Substitutions in a minibinder against the molybdopterin synthase sulfur carrier subunit

The surface covered on the bacterial molybdopterin synthase sulfur carrier subunit was a largely hydrophobic patch of beta strands and adjoining loops, bordered by charged residues and the C-terminal tail. A helical minibinder of 92 residues lay across it. Every structure described here was computed, and every statement about binding came from evaluating those predicted interfaces, with nothing measured.

Target sequence: MLNSSVLSKTAIDHDSKQLSPTIEIKIECFGAIERLLPSDLSLQTKSGMTISDILDDLICRYPKAESLLDRCACAIGEDIIPRQTLLESDSTVVLLSPVAGG

Starting binder sequence: SLSLEDQVRKIFATLVGLSRAIIEKGSVSDRDYKKALLLIAWFKHLIKEAGEDDPELQRAKGLASEQYAKLKAKAAKGEDKLPVFEEFIAAL

Predicted complex (target, then binder):
């Protein structure tokens, strides 16, 4: 199909006006992790970051939550999703830990 | 570092506790309902990763069925107040 013109467009990322759209990621917590993170937590980040990147940022900000953040399940909507999932638009990421505060 | 069985047991214990609280209150908040659905989704995810023939999965299904039977026998008045738990069993 397109060859050089597509590659040129891809290679000429000088139209970086689309570069780094900022998105809002809200964090909703269930279980023991609620006690270690603020109740109205949100982050401004760039489109294309992973959930793992967000969790690393949260660990830096809230180091006491590291063990629970390492063990929590992550969800968007009602779906459990892998931590390598890319965040491309405003999203609510749900962090779920079991009832026992552990 | 938790085994599949230990993770399933923790999720199940949480669901049983939540279901018991719902029965005792006679109602369920939107937040508690969402929490239950997410725990069920997490359980389904773990089962899918283990494979249907996994021995830990078969043990977990047996425990869930046994605990569900006990909760159902305790449910008052013959009205089933555990629709979340039935969805959990159906996922097994």
């Amino acid at each position: 199909m397109l060859n050089s013109s597509v590659l040129s467009k891809t290679a000429i990322d000088h139209d970086s006006k689309q570069l780094s759209p900022t998105i809002e990621i809200k964090i909703e917590c269930f279980g023991a992790i609620e006690r270690l993170l603020p109740s109205d937590l949100s982050l401004q980040t760039k489109s294309g970051m992973t959930i793992s990147d967000i969790l690393d940022d949260l660990i830096c900000r809230y180091p006491k939550a590291e063990s629970l953040l390492d063990r929590c399940a992550c969800a968007i909507g009602e779906d459990i999703i892998p931590r390598q999932t890319l965040l491309e638009s405003d999203s609510t990421v749900v962090l779920l830990s079991p009832v026992a505060g552990g | 570092s938790l085994s599949l069985e230990d993770q399933v047991r923790k999720i199940f214990a949480t669901l049983v506790g939540l279901s018991r609280a719902i029965i005792e209150k006679g109602s369920v908040s939107d937040r508690d309902y969402k929490k239950a659905l997410l725990l069920i989704a997490w359980f389904k995810h773990l089962i899918k990763e283990a494979g249907e023939d996994d021995p830990e999965l078969q043990r977990a299904k047996g425990l869930a069925s046994e605990q569900y039977a006990k909760l159902k026998a305790k449910a008052a008045k013959g009205e089933d107040k555990l629709p979340v738990f039935e969805e959990f069993i159906a996922a097994l």

The binder's second helix supplied most of the starting interface. Its Arg31 formed salt bridges with target Glu28 and Glu34, while its Lys34 also paired with Glu28. Both lay against target Phe30, as did binder Lys35 and Leu38. Farther along, binder Leu38, Leu39 and Trp42 gathered around target Leu96, and binder His45 met target Ile80. From the first helix, Lys10 and Thr14 reached the target's tail. Each variant was compared with the baseline, meaning the best design up to that point, which at first was this starting sequence.

The substitution K10R was predicted to be neutral. In the first helix, Lys10 had rested against target Pro98, whereas the arginine only grazed Pro98 and Val99. Exchanging one long, positive side chain for another apparently offered the tail nothing useful, and the baseline kept its lysine.

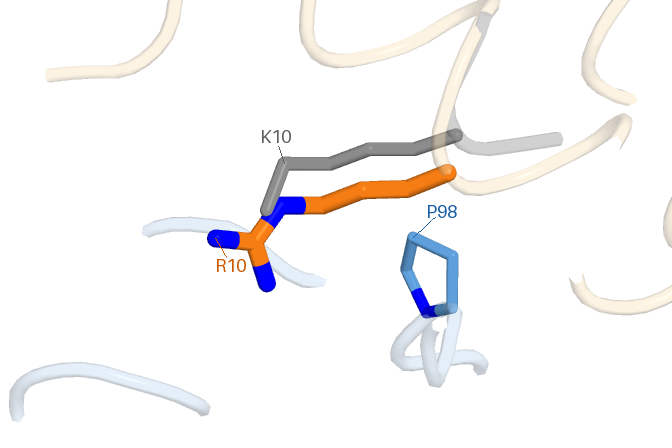
K10R beside target Pro98, with the old side chain in gray, the new one in orange and the target in blue. These views use one predicted model apiece and draw its polar contacts as dashes; the text follows the consensus of the predictions, so the two can differ.

Predicted affinity fell sharply when K34N and L39V were made together in the second helix. Lys34 had paired with target Glu28 and lain along Phe30, and Leu39 had touched target Leu96. The variant could not be placed reliably on the target, so its contacts were unknown. Asparagine cannot form a salt bridge, and valine is shorter than leucine and less suited to a helix, so either substitution could have been responsible. Neither was kept.

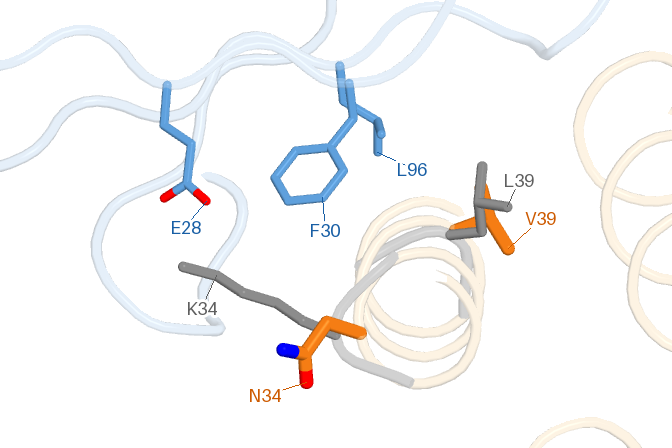
K34N and L39V laid onto the earlier design's pose, with target Glu28, Phe30 and Leu96.

A variant combining W42F with E52T was disfavored by the calculation and set aside. Trp42, in the second helix, had spanned target Ala73, Ile80, Leu96, Ser97 and Pro98, while Glu52 sat in a binder loop with no persistent target contact. No dependable model of the new complex emerged. A smaller ring would plausibly cover less of this broad patch, although the pair did not separate the effects of the two substitutions.

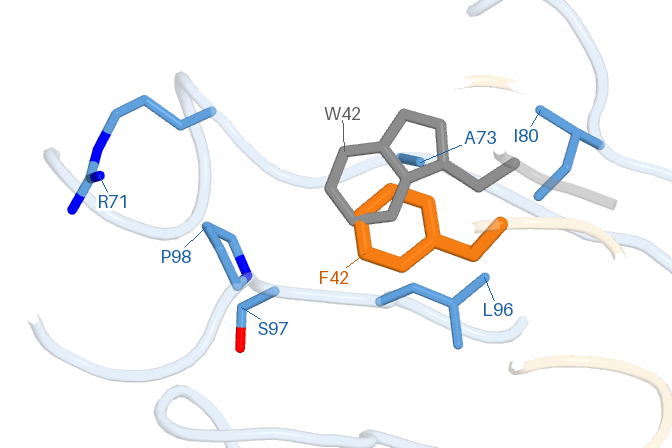
W42F among target Arg71, Ala73, Ile80, Leu96, Ser97 and Pro98.

K34E on its own brought a large predicted loss. It put a negative charge where the binder's lysine had formed a salt bridge with target Glu28. The variant's position on the target was uncertain, but turning an attraction into a repulsion was a likely explanation. The result also suggested that losing this lysine had contributed to the earlier decline with K34N and L39V. Lys34 stayed.

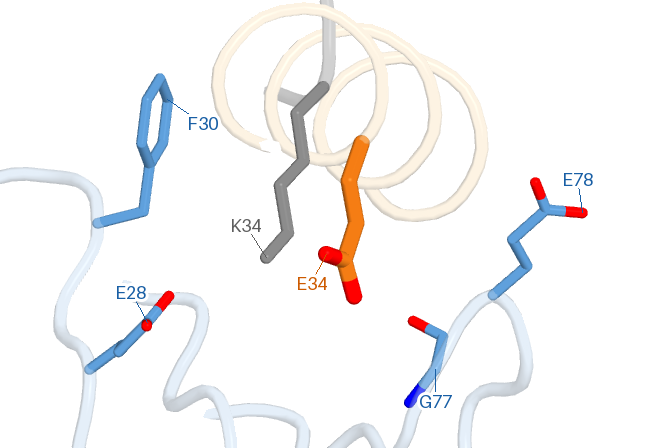
K34E with target Glu28, Phe30, Gly77 and Glu78.

The pair K34R and L38F was predicted to be strongly deleterious and was not carried forward. Again the calculation settled on no trustworthy arrangement. Arginine preserved the charge that had faced target Glu28, but with a broader tip, and phenylalanine put a rigid ring where Leu38 had fitted against target Phe30 and Leu96. Crowding at either position was possible, and a positive charge at binder position 34 was evidently not enough to protect this combination.

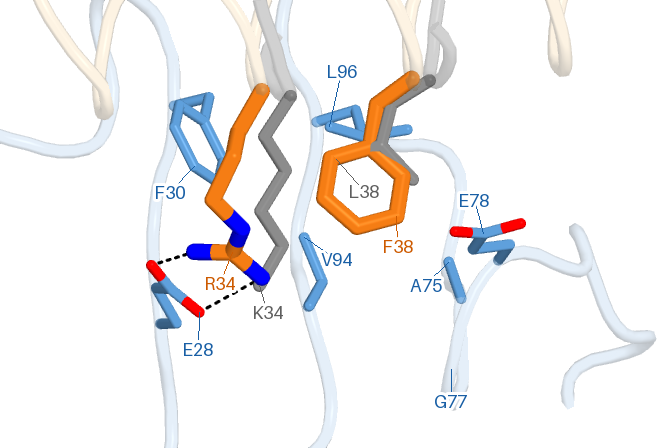
K34R and L38F with target Glu28, Phe30, Ala75, Gly77, Glu78, Val94 and Leu96.

With K10E and K35E, predicted affinity rose. Glu10 kept the contact with target Pro98 and extended along the tail to Ala100, touching it and hydrogen bonding to its backbone. Glu35 lay against target Phe30 much as the lysine had. The added hold on the tail offered one explanation, but replacing two lysines with glutamates also changed the binder's charge considerably, and neither substitution could be credited alone. Both entered the baseline.

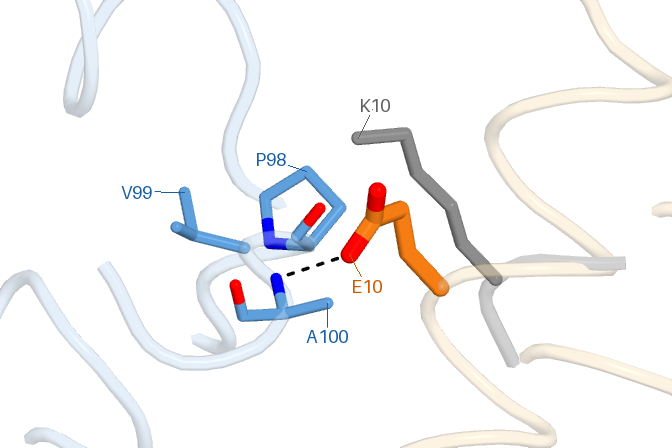
K10E alongside target Pro98, Val99 and Ala100.

E10D together with the reversion E35K gave a predicted loss. Aspartate, one methylene shorter than glutamate, lacked the hydrogen bond to target Ala100 and only brushed Pro98, Val99 and Gly101. Lys35 still met target Phe30, but nearby binder Arg31 lost its salt bridge to target Glu28. Shorter reach at position 10, the restored positive charge at position 35, or both may have mattered. The two glutamates were retained.

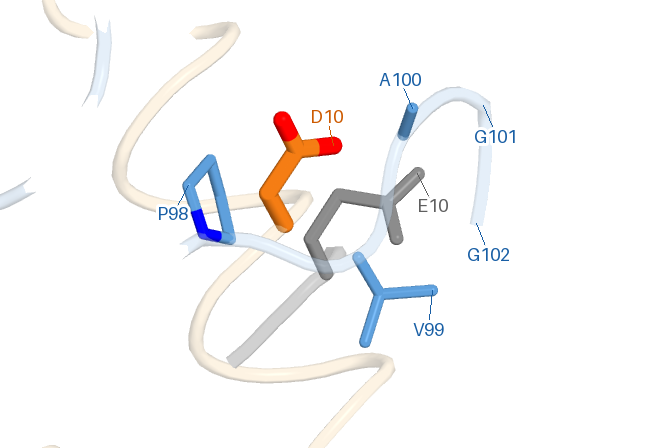
E10D with the target's tail from Pro98 through Gly102.

The calculation favored V8A combined with L39Y. Position 8, in the first helix, made no lasting target contact as either valine or alanine. Leu39 had no steady contact in this baseline either, but tyrosine reached target Leu96 and hydrogen bonded to the backbone of Phe30 and Ser97. Binder Thr14 also settled against target Val99. Tyrosine seemed the likelier contributor, since its ring can cover nonpolar surface while its hydroxyl engages exposed backbone, though it was not tested alone. This variant became the baseline.

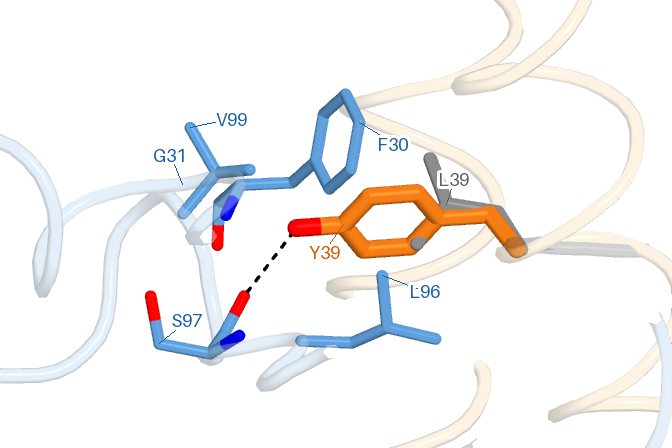
L39Y with target Phe30, Gly31, Leu96, Ser97 and Val99.

L2Y left predicted affinity essentially unchanged. In the loop at the binder's N terminus, leucine had touched target Pro98, and tyrosine lay against target Arg71 instead. Binder Trp42 also lost touch with Pro98. The new contact may simply have offset those given up, and Leu2 remained.

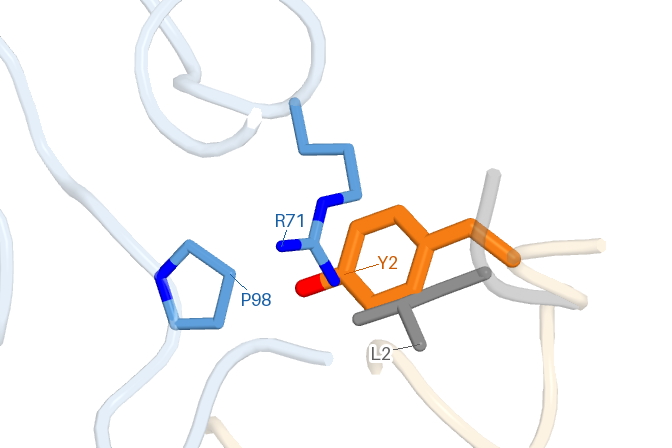
L2Y with target Arg71 and Pro98.

E35Y was predicted to be deleterious. The tyrosine maintained contact with target Phe30 and added a hydrogen bond to the backbone of Gly31, while binder Leu38 gained a contact with target Glu78. However, binder Arg31 lost its pairing with target Glu28, and binder Trp42 came away from target Pro98. Accommodating the ring may have shifted the helix, or the missing negative charge may have mattered. An extra hydrogen bond did not make a better design here, and Glu35 was kept.

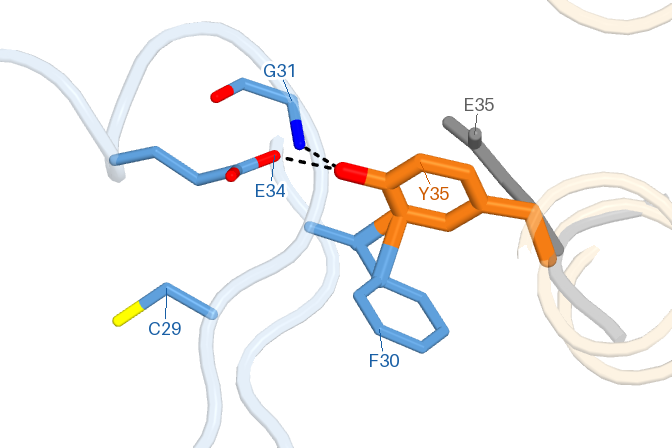
E35Y with target Cys29, Phe30, Gly31 and Glu34, the old binder laid onto the new pose.

Predicted affinity fell with R31K. Arginine at this second-helix position had bridged target Glu28 and Glu34, hydrogen bonded to the backbone of Cys29 and rested on Phe30. Lysine retained only the interactions with Phe30 and Glu34, and binder Glu35 now sat close to the like-charged target Glu34. Arginine's flat guanidinium group can donate hydrogen bonds across a wider span than lysine's amine, which probably explained why charge alone did not suffice. The baseline was unchanged.

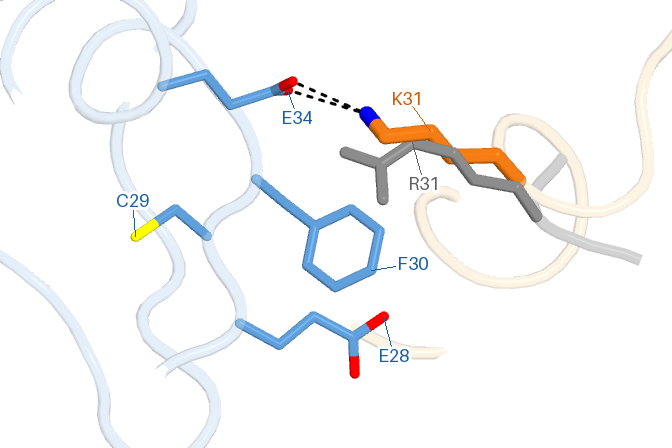
R31K with target Glu28, Cys29, Phe30 and Glu34.

E52T by itself produced a large predicted gain and was adopted into the baseline. Neither residue at this loop position contacted the target consistently, so local contacts did not explain the result. Elsewhere, binder Glu10 formed a salt bridge with target Arg71, binder Ile11 met target Pro98 and binder Trp42 reached target Cys72, while binder Arg31 gave up its bridge to target Glu28. The loop may have altered how the helices sat on the target. The same substitution had been part of the disfavored W42F variant, which pointed toward the loss of tryptophan as the problem there, although the surrounding sequence had since changed.

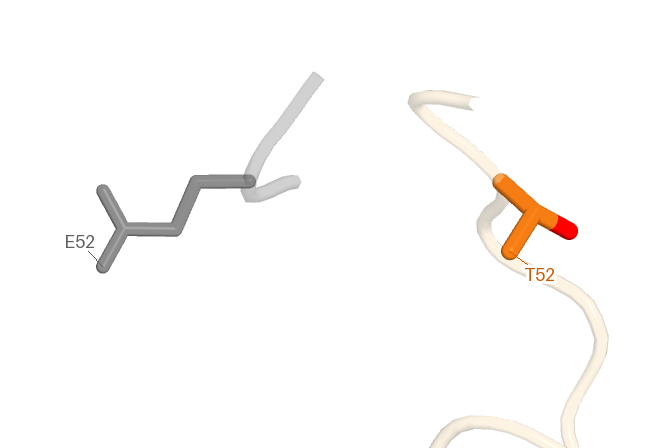
E52T with the old binder laid onto the new pose and no target residue near enough to be drawn.

R31Y with L38I was strongly disfavored, and both were dropped. In the baseline, Arg31 had engaged target Cys29, Phe30 and Glu34, and Leu38 had nestled among target Phe30, Val94 and Leu96. The variant yielded no reliable placement. Tyrosine could not replace the salt bridge, and isoleucine branches closer to the backbone than leucine, so it might fit the same space poorly. Their shares of the loss remained unresolved.

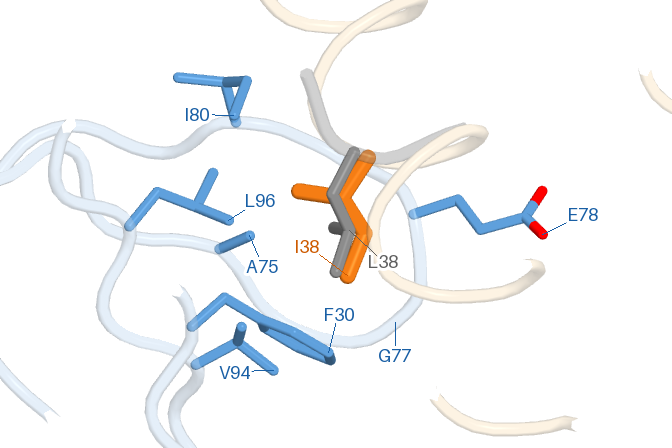
L38I with target Phe30, Ala75, Gly77, Glu78, Ile80, Val94 and Leu96.

The single substitution E35S caused a steep fall in predicted affinity. Serine still touched target Phe30, but contacts changed across the interface. Binder Arg31 regained target Glu28, and binder Tyr39 and Glu10 hydrogen bonded to the target backbone at Phe30 and Val99, respectively. Meanwhile binder Glu10, Ile11 and Ala41 lost their respective contacts with target Arg71, Pro98 and Ile80. Glu35, which was retained, therefore seemed to influence the seating of the whole binder through its length, its charge or both.

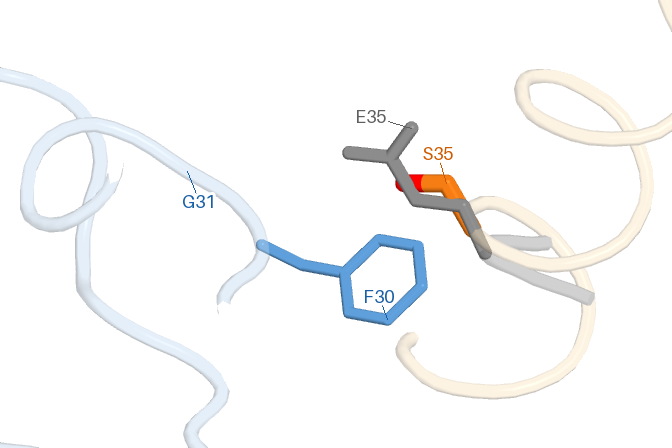
E35S beside target Phe30 and Gly31.

Combining E35R with L37Y led to a large predicted loss, leaving the baseline as it was. Arg35 stayed against target Phe30, and Tyr37, also in the second helix, made fuller contact with target Glu78 than the leucine had. Binder Arg31 recovered target Glu28, and binder Tyr39 engaged Phe30. Yet the first helix again lost its Glu10 bridge to target Arg71 and its Ile11 contact with Pro98, and binder Trp42 parted from target Ile80. The resemblance to E35S suggested that removing the glutamate was costly even with a long replacement, though an effect of Tyr37 could not be excluded.

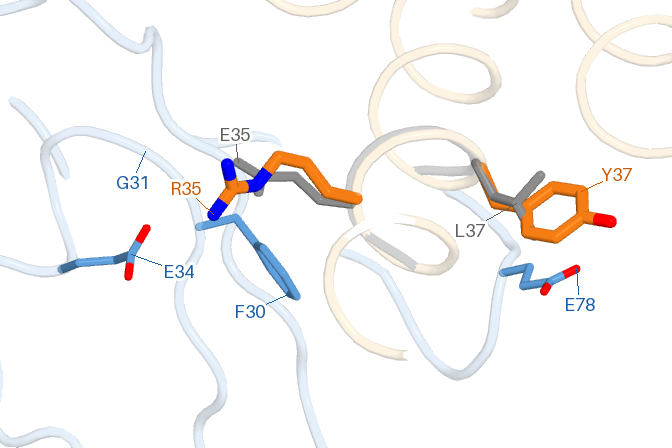
E35R and L37Y with target Phe30, Gly31, Glu34 and Glu78.

E35S paired with L37T was predicted to be strongly deleterious as well, and was not kept. Ser35 touched target Phe30, and Thr37 lay against target Glu78, which leucine had only skimmed. Binder Leu2, Arg31 and Tyr39 picked up interactions with target Arg71, Glu28 and Phe30, respectively, while binder Glu10, Ile11 and Trp42 lost theirs with Arg71, Pro98 and Cys72. E35S alone had already been enough for a large predicted loss, and threonine did not rescue it.

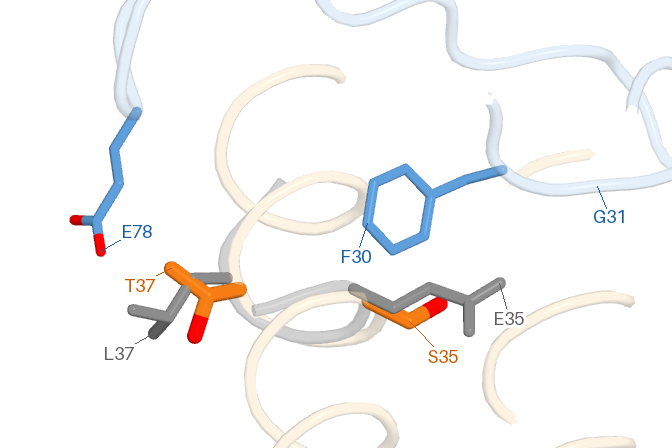
E35S and L37T with target Phe30, Gly31 and Glu78.

The best design overall was the baseline established by E52T, carrying V8A, K10E, K35E, L39Y and E52T. The calculation favored it over the start by a wide margin and modelled its interface with confidence.

Final binder sequence: SLSLEDQAREIFATLVGLSRAIIEKGSVSDRDYKEALLYIAWFKHLIKEAGTDDPELQRAKGLASEQYAKLKAKAAKGEDKLPVFEEFIAAL

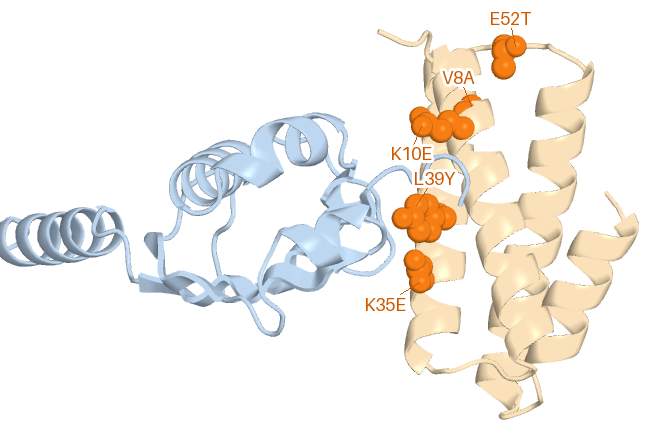
The whole final complex, with the target in pale blue, the binder in pale orange and the side chains that differ from the start as orange spheres.

Taken together, the predictions favored a binder that laid a closely fitted hydrophobic helix face over the target's strands. Binder Trp42 covered the patch from target Cys72 and Ala73 across Ile80 to Pro98, with binder Ala41 and His45 also on Ile80. Binder Leu38 fitted among target Phe30, Val94 and Leu96, and binder Tyr39 combined contact with Leu96 and a hydrogen bond to the Ser97 backbone. Around that center, the favored charges depended on location. Binder Arg31 and Lys34 faced target Glu34 and Glu28, and Tyr68 and Lys72 of the third helix engaged target Glu78. Binder Glu10 faced target Arg71, with binder Ile11 and Thr14 against the tail. The calculation also preferred glutamate at binder position 35 and threonine at loop position 52, for reasons their direct contacts did not reveal.

The predictions argued against reversing the charge at position 34, exchanging Arg31 even for lysine, and replacing Glu35. On the less certain evidence of paired substitutions, they also discouraged shrinking Trp42, reshaping Leu38 and shortening Glu10. Added contacts near target Glu28 and Phe30 were a poor trade whenever they came at the expense of the first helix's modelled hold on target Arg71 and Pro98.